Designing a nanobody against a stingray cysteine proteinase inhibitor

The starting design is a 126-residue nanobody with no reliably modelled position on its target, leukocyte cysteine proteinase inhibitor 1-like from Hemitrygon akajei (possibly one domain of it). All structures and effects on binding here are computed, not measured.

Target: MEANRTPIWSDPKEADASVQMIADKVRDVVEKMIRATVAIYRANIYRKQDHPDMTGTMYLIKVDIGVPTNYLHMEVYVPHDSESSESILLSVVENYKSKDTLDSLV

Starting nanobody: QVQLVESGGGLVQAGGSLRLSCAASGNLGSIGNVGWYRQTPGSQRELVATIMINLDGQAGNTNYVDSVKGRFTISGDNAKNTVYLQMSSLKPEDTAVYYCNLRQYSGGRFSNDRYWGQGTQVTVSS

Co-folded model of the target and the binder:
Amino acid sequence: MEANRTPIWSDPKEADASVQMIADKVRDVVEKMIRATVAIYRANIYRKQDHPDMTGTMYLIKVDIGVPTNYLHMEVYVPHDSESSESILLSVVENYKSKDTLDSLV
Amino acid sequence: QVQLVESGGGLVQAGGSLRLSCAASGNLGSIGNVGWYRQTPGSQRELVATIMINLDGQAGNTNYVDSVKGRFTISGDNAKNTVYLQMSSLKPEDTAVYYCNLRQYSGGRFSNDRYWGQGTQVTVSS
Repeated sequence: MEANRTPIWSDPKEADASVQMIADKVRDVVEKMIRATVAIYRANIYRKQDHPDMTGTMYLIKVDIGVPTNYLHMEVYVPHDSESSESILLSVVENYKSKDTLDSLV
Repeated sequence: QVQLVESGGGLVQAGGSLRLSCAASGNLGSIGNVGWYRQTPGSQRELVATIMINLDGQAGNTNYVDSVKGRFTISGDNAKNTVYLQMSSLKPEDTAVYYCNLRQYSGGRFSNDRYWGQGTQVTVSS
């Protein structure tokens, strides 16, 4: 593997039940970070990143919390270990609009 | 543009402690996420711990993989542009090269670029 290769994010896809489960596992930490308890918490769109040097998958997930001017974009690390389905919140950023693309800026 | 220098590695007996440092320099801009990763020969890098840096520059939420929870602590010193990994109750399976990693915010979003340090060896003897 080449150590310096730039990782490539997948094209955006609609979230499915597995992505919703990933988002659910970090919900408590997300609510702590945004200082709010939300009634709606629905994964909307996601992208994932394979990195040849990593033992897990990075996910970018847009989450609908029921506020049109406050979608969340979050980065979640999911280790490949099948025995422990950890989800680790790396970052969450608020105040996206529904139409904002789920981008990873260069 | 951005340089990361790890330090603090070395040889330690099981049960011992080490503190790793990751000093950042260069055009840092708005820092978003700093993490520690580790790698043994023949394996891929494993996430160890991360710290989120709020947009105002203050250290925010920390995260750890299960294997190090309660033993390792990640922290930051904004004045020194340095992130630390305090490792306690070290075990032989913690033996690895430890790398720090930095991702920046750009326009309130994450960038694709990650900056890696050169790594620092931690060896835990049984």

Numbering runs sequentially along each chain, without an antibody scheme. Every swap is in the binder and is judged against the best design so far.

1. What is the predicted effect of T50W/R109D on affinity? It decreases. CDR2 gains a bulky ring and a CDR3 charge is reversed, but neither design settles on the target, so contacts cannot explain the drop.

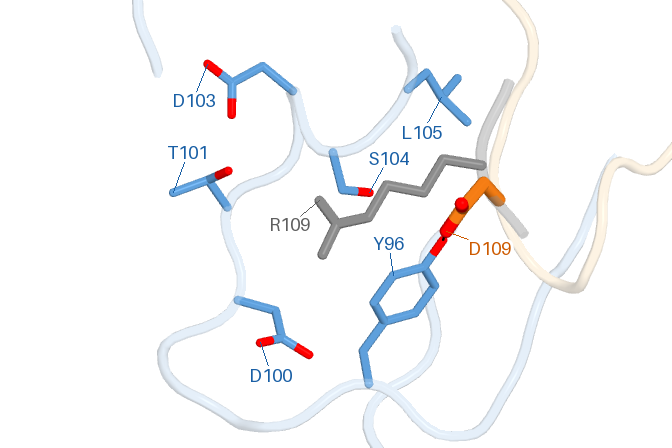
R109D near target Tyr96, Asp103 and Leu105, with the old side chain gray, the new one orange and target residues blue. Each close-up shows one of several predicted models, with close polar atoms joined by dashes; the text counts only contacts that most of the models share.

2. True or false: D56N/R109Y/F110I is predicted to favor binding? False; it disfavors it. The swaps remove a charge each from CDR2 and CDR3 and trade Phe110's ring for a branched chain. No dependable pose emerges to show which matters.

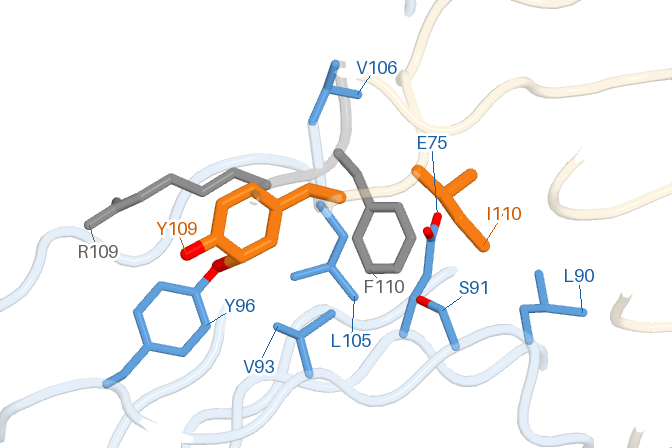
F110I and R109Y near target Glu75, Val93 and Tyr96.

3. Is it true that S111G/R114V leaves predicted binding unaffected? Yes, essentially. CDR3 sheds a hydroxyl and a positive charge, and the binder's placement stays uncertain.

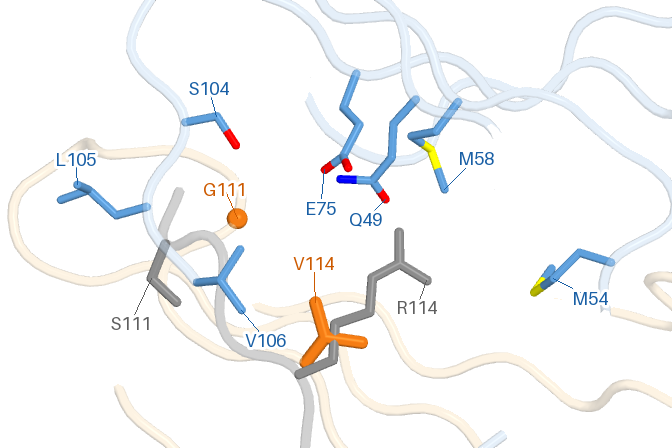
R114V and S111G near target Met54, Leu105 and Val106.

4. Would ordering Y105R/F110I be expected to give me a better binder? No, a worse one. CDR3 gives up two aromatic rings, again with no trustworthy contacts to interpret. The starting design remains the best so far.

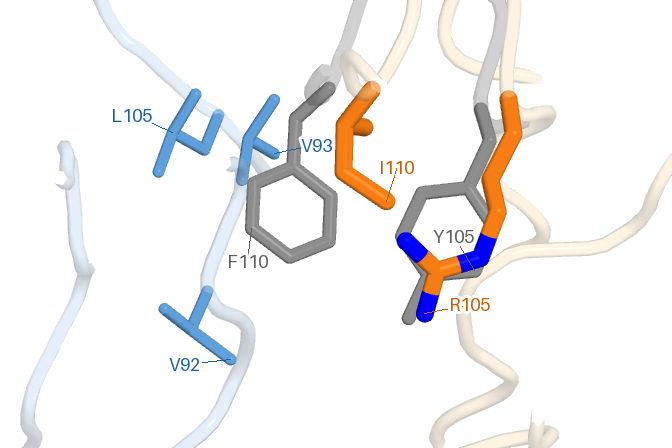
F110I and Y105R near target Val92, Val93 and Leu105, with the old binder laid onto the new pose.

5. Should I prioritize M52L/Q58D? Yes; predicted binding rises, and a credible pose appears. In CDR2, Leu52 nestles between the target's helix at Met33 and its strand at Leu89, Leu90 and Ser91, while Asp58 forms a salt bridge with target Arg35. Leucine plausibly suits this greasy patch and aspartate the positive charge, though their contributions cannot be separated. Both swaps are carried forward.

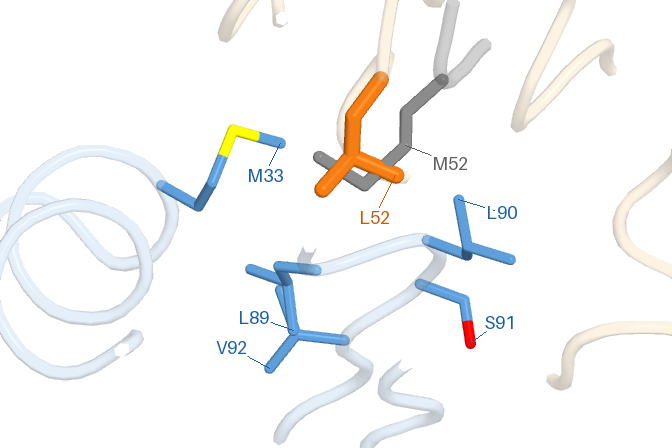
M52L near target Met33, Leu89, Leu90 and Ser91.

6. How does G57K/S106R/S111L affect predicted affinity? It increases, and the pose shifts. Where Gly57 had no lasting contact, Lys57 pairs with target Glu94, lies against target Arg35 and hydrogen-bonds to it through its own backbone. Binder Asp58 trades its salt bridge with Arg35 for a backbone hydrogen bond. In CDR3, Arg106 loses serine's faint touch on target Val106, and Leu111 newly grazes target Leu105. The lysine's reach and charge offer the likeliest explanation, but it is not tested alone. All three swaps are kept.

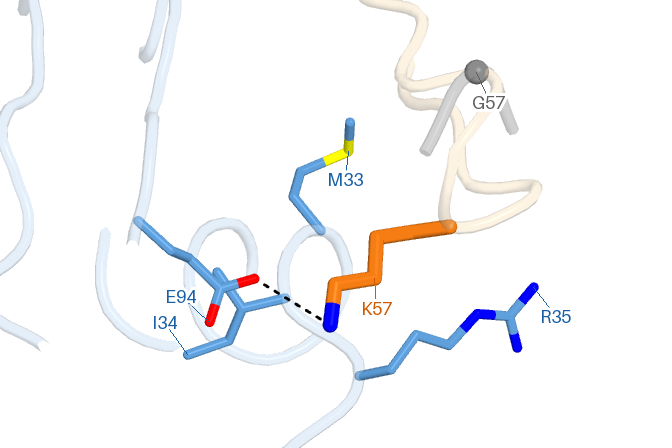
G57K near target Ile34, Arg35 and Glu94, with the old binder laid onto the new pose.

7. True or false: V34I/N112S is predicted to favor binding? False; binding is about the same. CDR1 position 34 stays off the target. Asn112 lay against target Leu105, bonded backbone to backbone, whereas Ser112 only brushes target residues 104 to 106. New contacts, including binder Phe110 against target Ser104, may compensate. The pair is not kept.

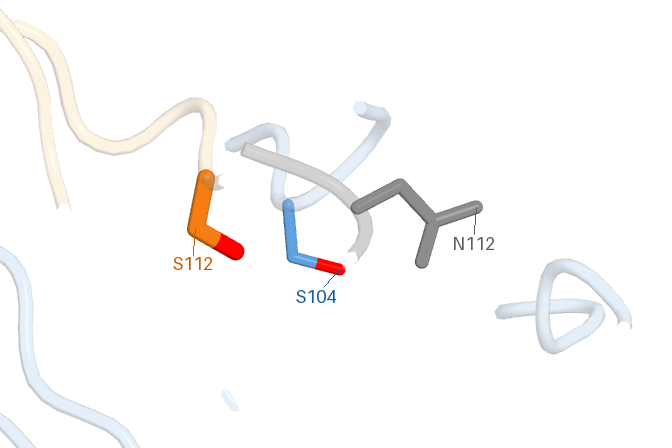
N112S near target Ser104, with the old binder laid onto the new pose.

8. Is it true that G32Y/N112S leaves predicted binding unaffected? No, it rises. This time Ser112 exchanges asparagine's hold on target Leu105 for hydrogen bonds to target Glu75 and Ser104, partners well suited to a small hydroxyl. CDR1's Tyr32, like the glycine before it, makes no steady contact. Since N112S brought no gain alongside V34I, the tyrosine may help indirectly, perhaps by shaping the loops. Both swaps join the best design so far.

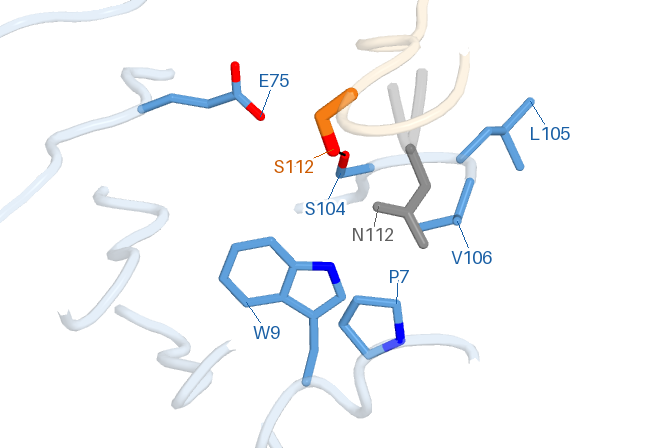
N112S near target Glu75, Ser104 and Leu105.

9. Would ordering D58E/D113E be expected to give me a better binder? No, a far worse one, with no reliable pose. Asp58 had its backbone bonded to target Arg35, and CDR3's Asp113 rested on and hydrogen-bonded to target His51. Each swap keeps the charge and adds a methylene, suggesting that reach matters at one or both sites.

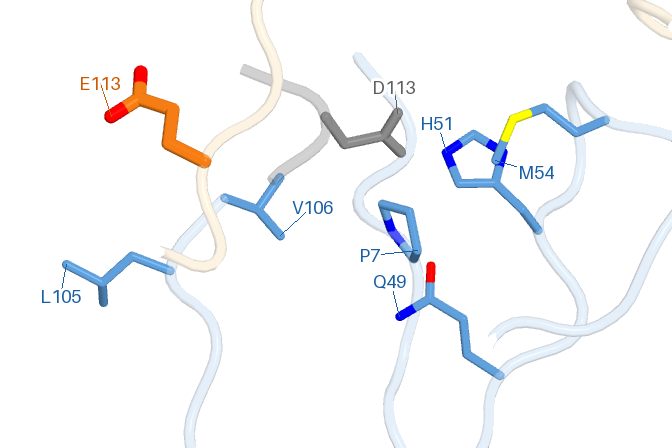
D113E near target Gln49, His51 and Met54, with the variant laid onto the earlier design's pose.

10. Should I prioritize T50E/R103K/R109F? No; predicted binding falls sharply and the pose dissolves. Binder Arg103 and Arg109 formed salt bridges with target Glu75 and Asp103 respectively. Lysine keeps the charge but lacks arginine's broad bonding head, and phenylalanine cannot pair with an acid. Glu50 also puts a charge where threonine skimmed the target's hydrophobic Ile88 and Leu90. Any of these could be responsible.

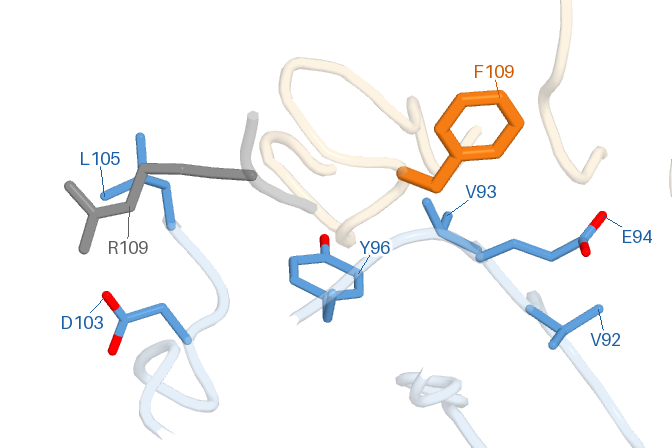
R109F near target Val93, Tyr96 and Asp103, with the variant laid onto the earlier design's pose.

11. What does K57L/R103M/L111K do to predicted affinity? It decreases greatly, and the binder shifts. Leu57 rests on target Lys32, giving up lysine's links to target Ile34, Arg35 and Glu94. Met103 still lies on target Leu90 but cannot bridge to Glu75. Lys111 keeps leucine's contact with target Leu105 and adds a hydrogen bond to the backbone of Ser104. The lost charge pairs probably outweigh the new contacts.

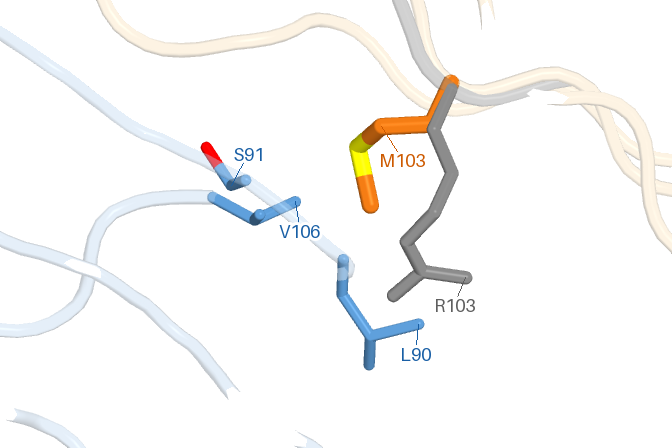
R103M near target Leu90 and Ser91, with the old binder laid onto the new pose.

12. True or false: I31Q/V34I is predicted to favor binding? False; it is essentially unchanged. In CDR1, Ile31 sat against target Val93, while Gln31 only skims Val92 and Val93, and position 34 again makes no steady contact. This edge of the interface seems tolerant. Neither swap is kept.

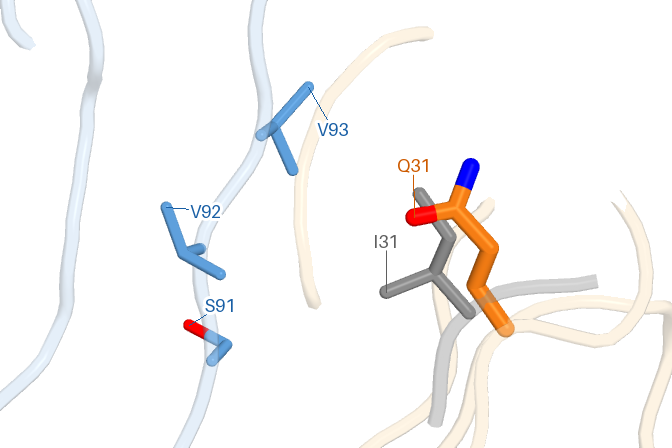
I31Q near target Ser91, Val92 and Val93.

13. Is it true that F110I/L111S/S112G leaves predicted binding unaffected? No, it drops. Phe110 covered target His73, Glu75, Ser91, Val93 and Ser104 and bonded backbone to backbone with Leu105. Ile110 still sits on the target's sheet but loses that bond and the Val93 and Ser104 contacts. Ser111 stays against target Leu105 and gains a bond to Ser104's backbone, while Gly112 has no hydroxyl for Glu75 or Ser104. Losing the ring, the Ser112 hydroxyl or both may loosen CDR3's grip.

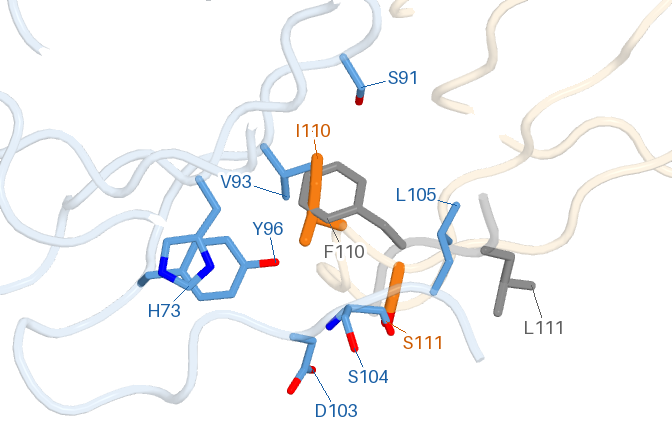
F110I and L111S near target His73, Val93, Ser104 and Leu105.

14. Would ordering L52F/I53L/F110Y be expected to give me a better binder? No, a much worse one, in a shifted pose. Phe52 keeps target Met33, Leu89 and Leu90 but exchanges Ser91 for Val29. Leu53 loses isoleucine's light touch on Met33, and Tyr110 retains only a graze of target Val93. Binder Lys57 also lets go of target Ile34. Extra bulk at 52 or an added hydroxyl at 110 may not fit these close quarters.

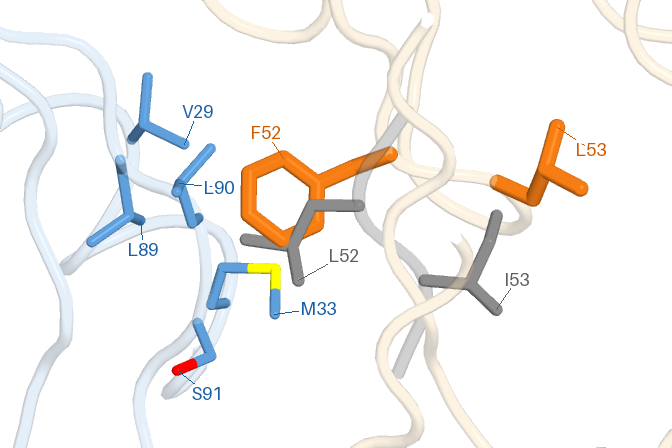
L52F and I53L near target Val29, Met33, Leu89 and Leu90.

15. Should I prioritize D58Q/R114F? No; predicted binding falls. Gln58 keeps the backbone bond to target Arg35. Where CDR3's Arg114 hardly reached target Val106, Phe114 lies against target Pro7, His51, Met54 and Met58. That added contact does not explain a decline, but removing the acid near Arg35, or binder Lys57's lost bond to the backbone of target Ile34, might.

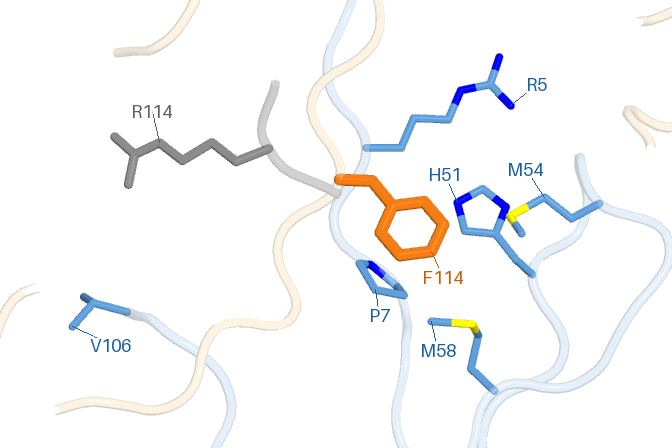
R114F near target Pro7, His51, Met54 and Met58.

16. What is the predicted effect of L52V/F110N on affinity? It decreases steeply, leaving no dependable pose. Valine is shorter than the leucine that spanned target Met33 and Leu89 to Ser91, and the small, polar asparagine is a poor substitute for Phe110's ring on the target's sheet. Either or both may undo a hydrophobic anchor.

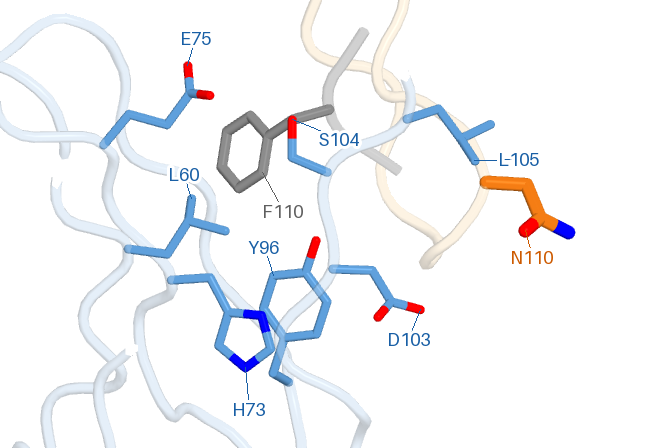
F110N near target His73, Glu75 and Leu105, with the variant laid onto the earlier design's pose.

The overall best comes from trial 8 and carries G32Y/M52L/G57K/Q58D/S106R/S111L/N112S. It is predicted to bind far better than the start, with moderate confidence in its interface.

Final nanobody: QVQLVESGGGLVQAGGSLRLSCAASGNLGSIYNVGWYRQTPGSQRELVATILINLDKDAGNTNYVDSVKGRFTISGDNAKNTVYLQMSSLKPEDTAVYYCNLRQYRGGRFLSDRYWGQGTQVTVSS

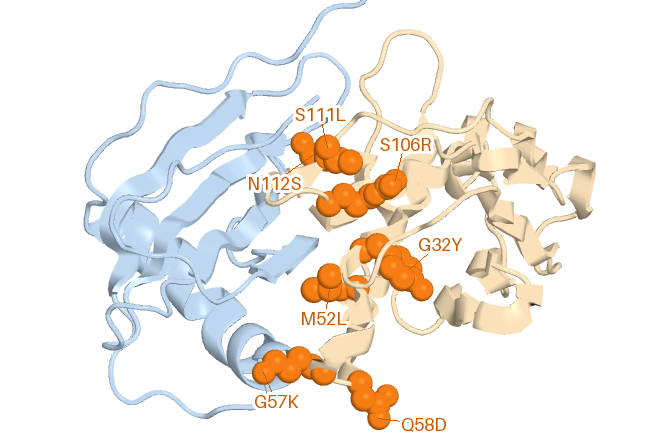
The whole final complex, with the target pale blue, the binder pale orange and side chains that differ from the start as orange spheres.

The predictions favor two hydrophobic anchors on the binder: leucine at 52, between target Met33 and the Leu89 to Ser91 strand, and phenylalanine at 110, over target His73, Ser91 and Val93. Around them they favor Lys57, Arg103 and Arg109 facing target Glu94, Glu75 and Asp103 respectively, and short polar side chains: Asp58 by target Arg35, Ser112 by Glu75 and Ser104, and Asp113 by His51. Tyr32 may help indirectly. The unaltered framework contributes too, with binder Tyr37 and Trp116 against target Met54, and Gln44 and Arg45 bonding to that loop's backbone.

Binder positions 31 and 34 look tolerant. Because swaps come in groups, the cautions are inferences: the predictions argue against resizing the anchors or making them polar, removing the positive charges that meet the target's acids, and lengthening the two aspartates together.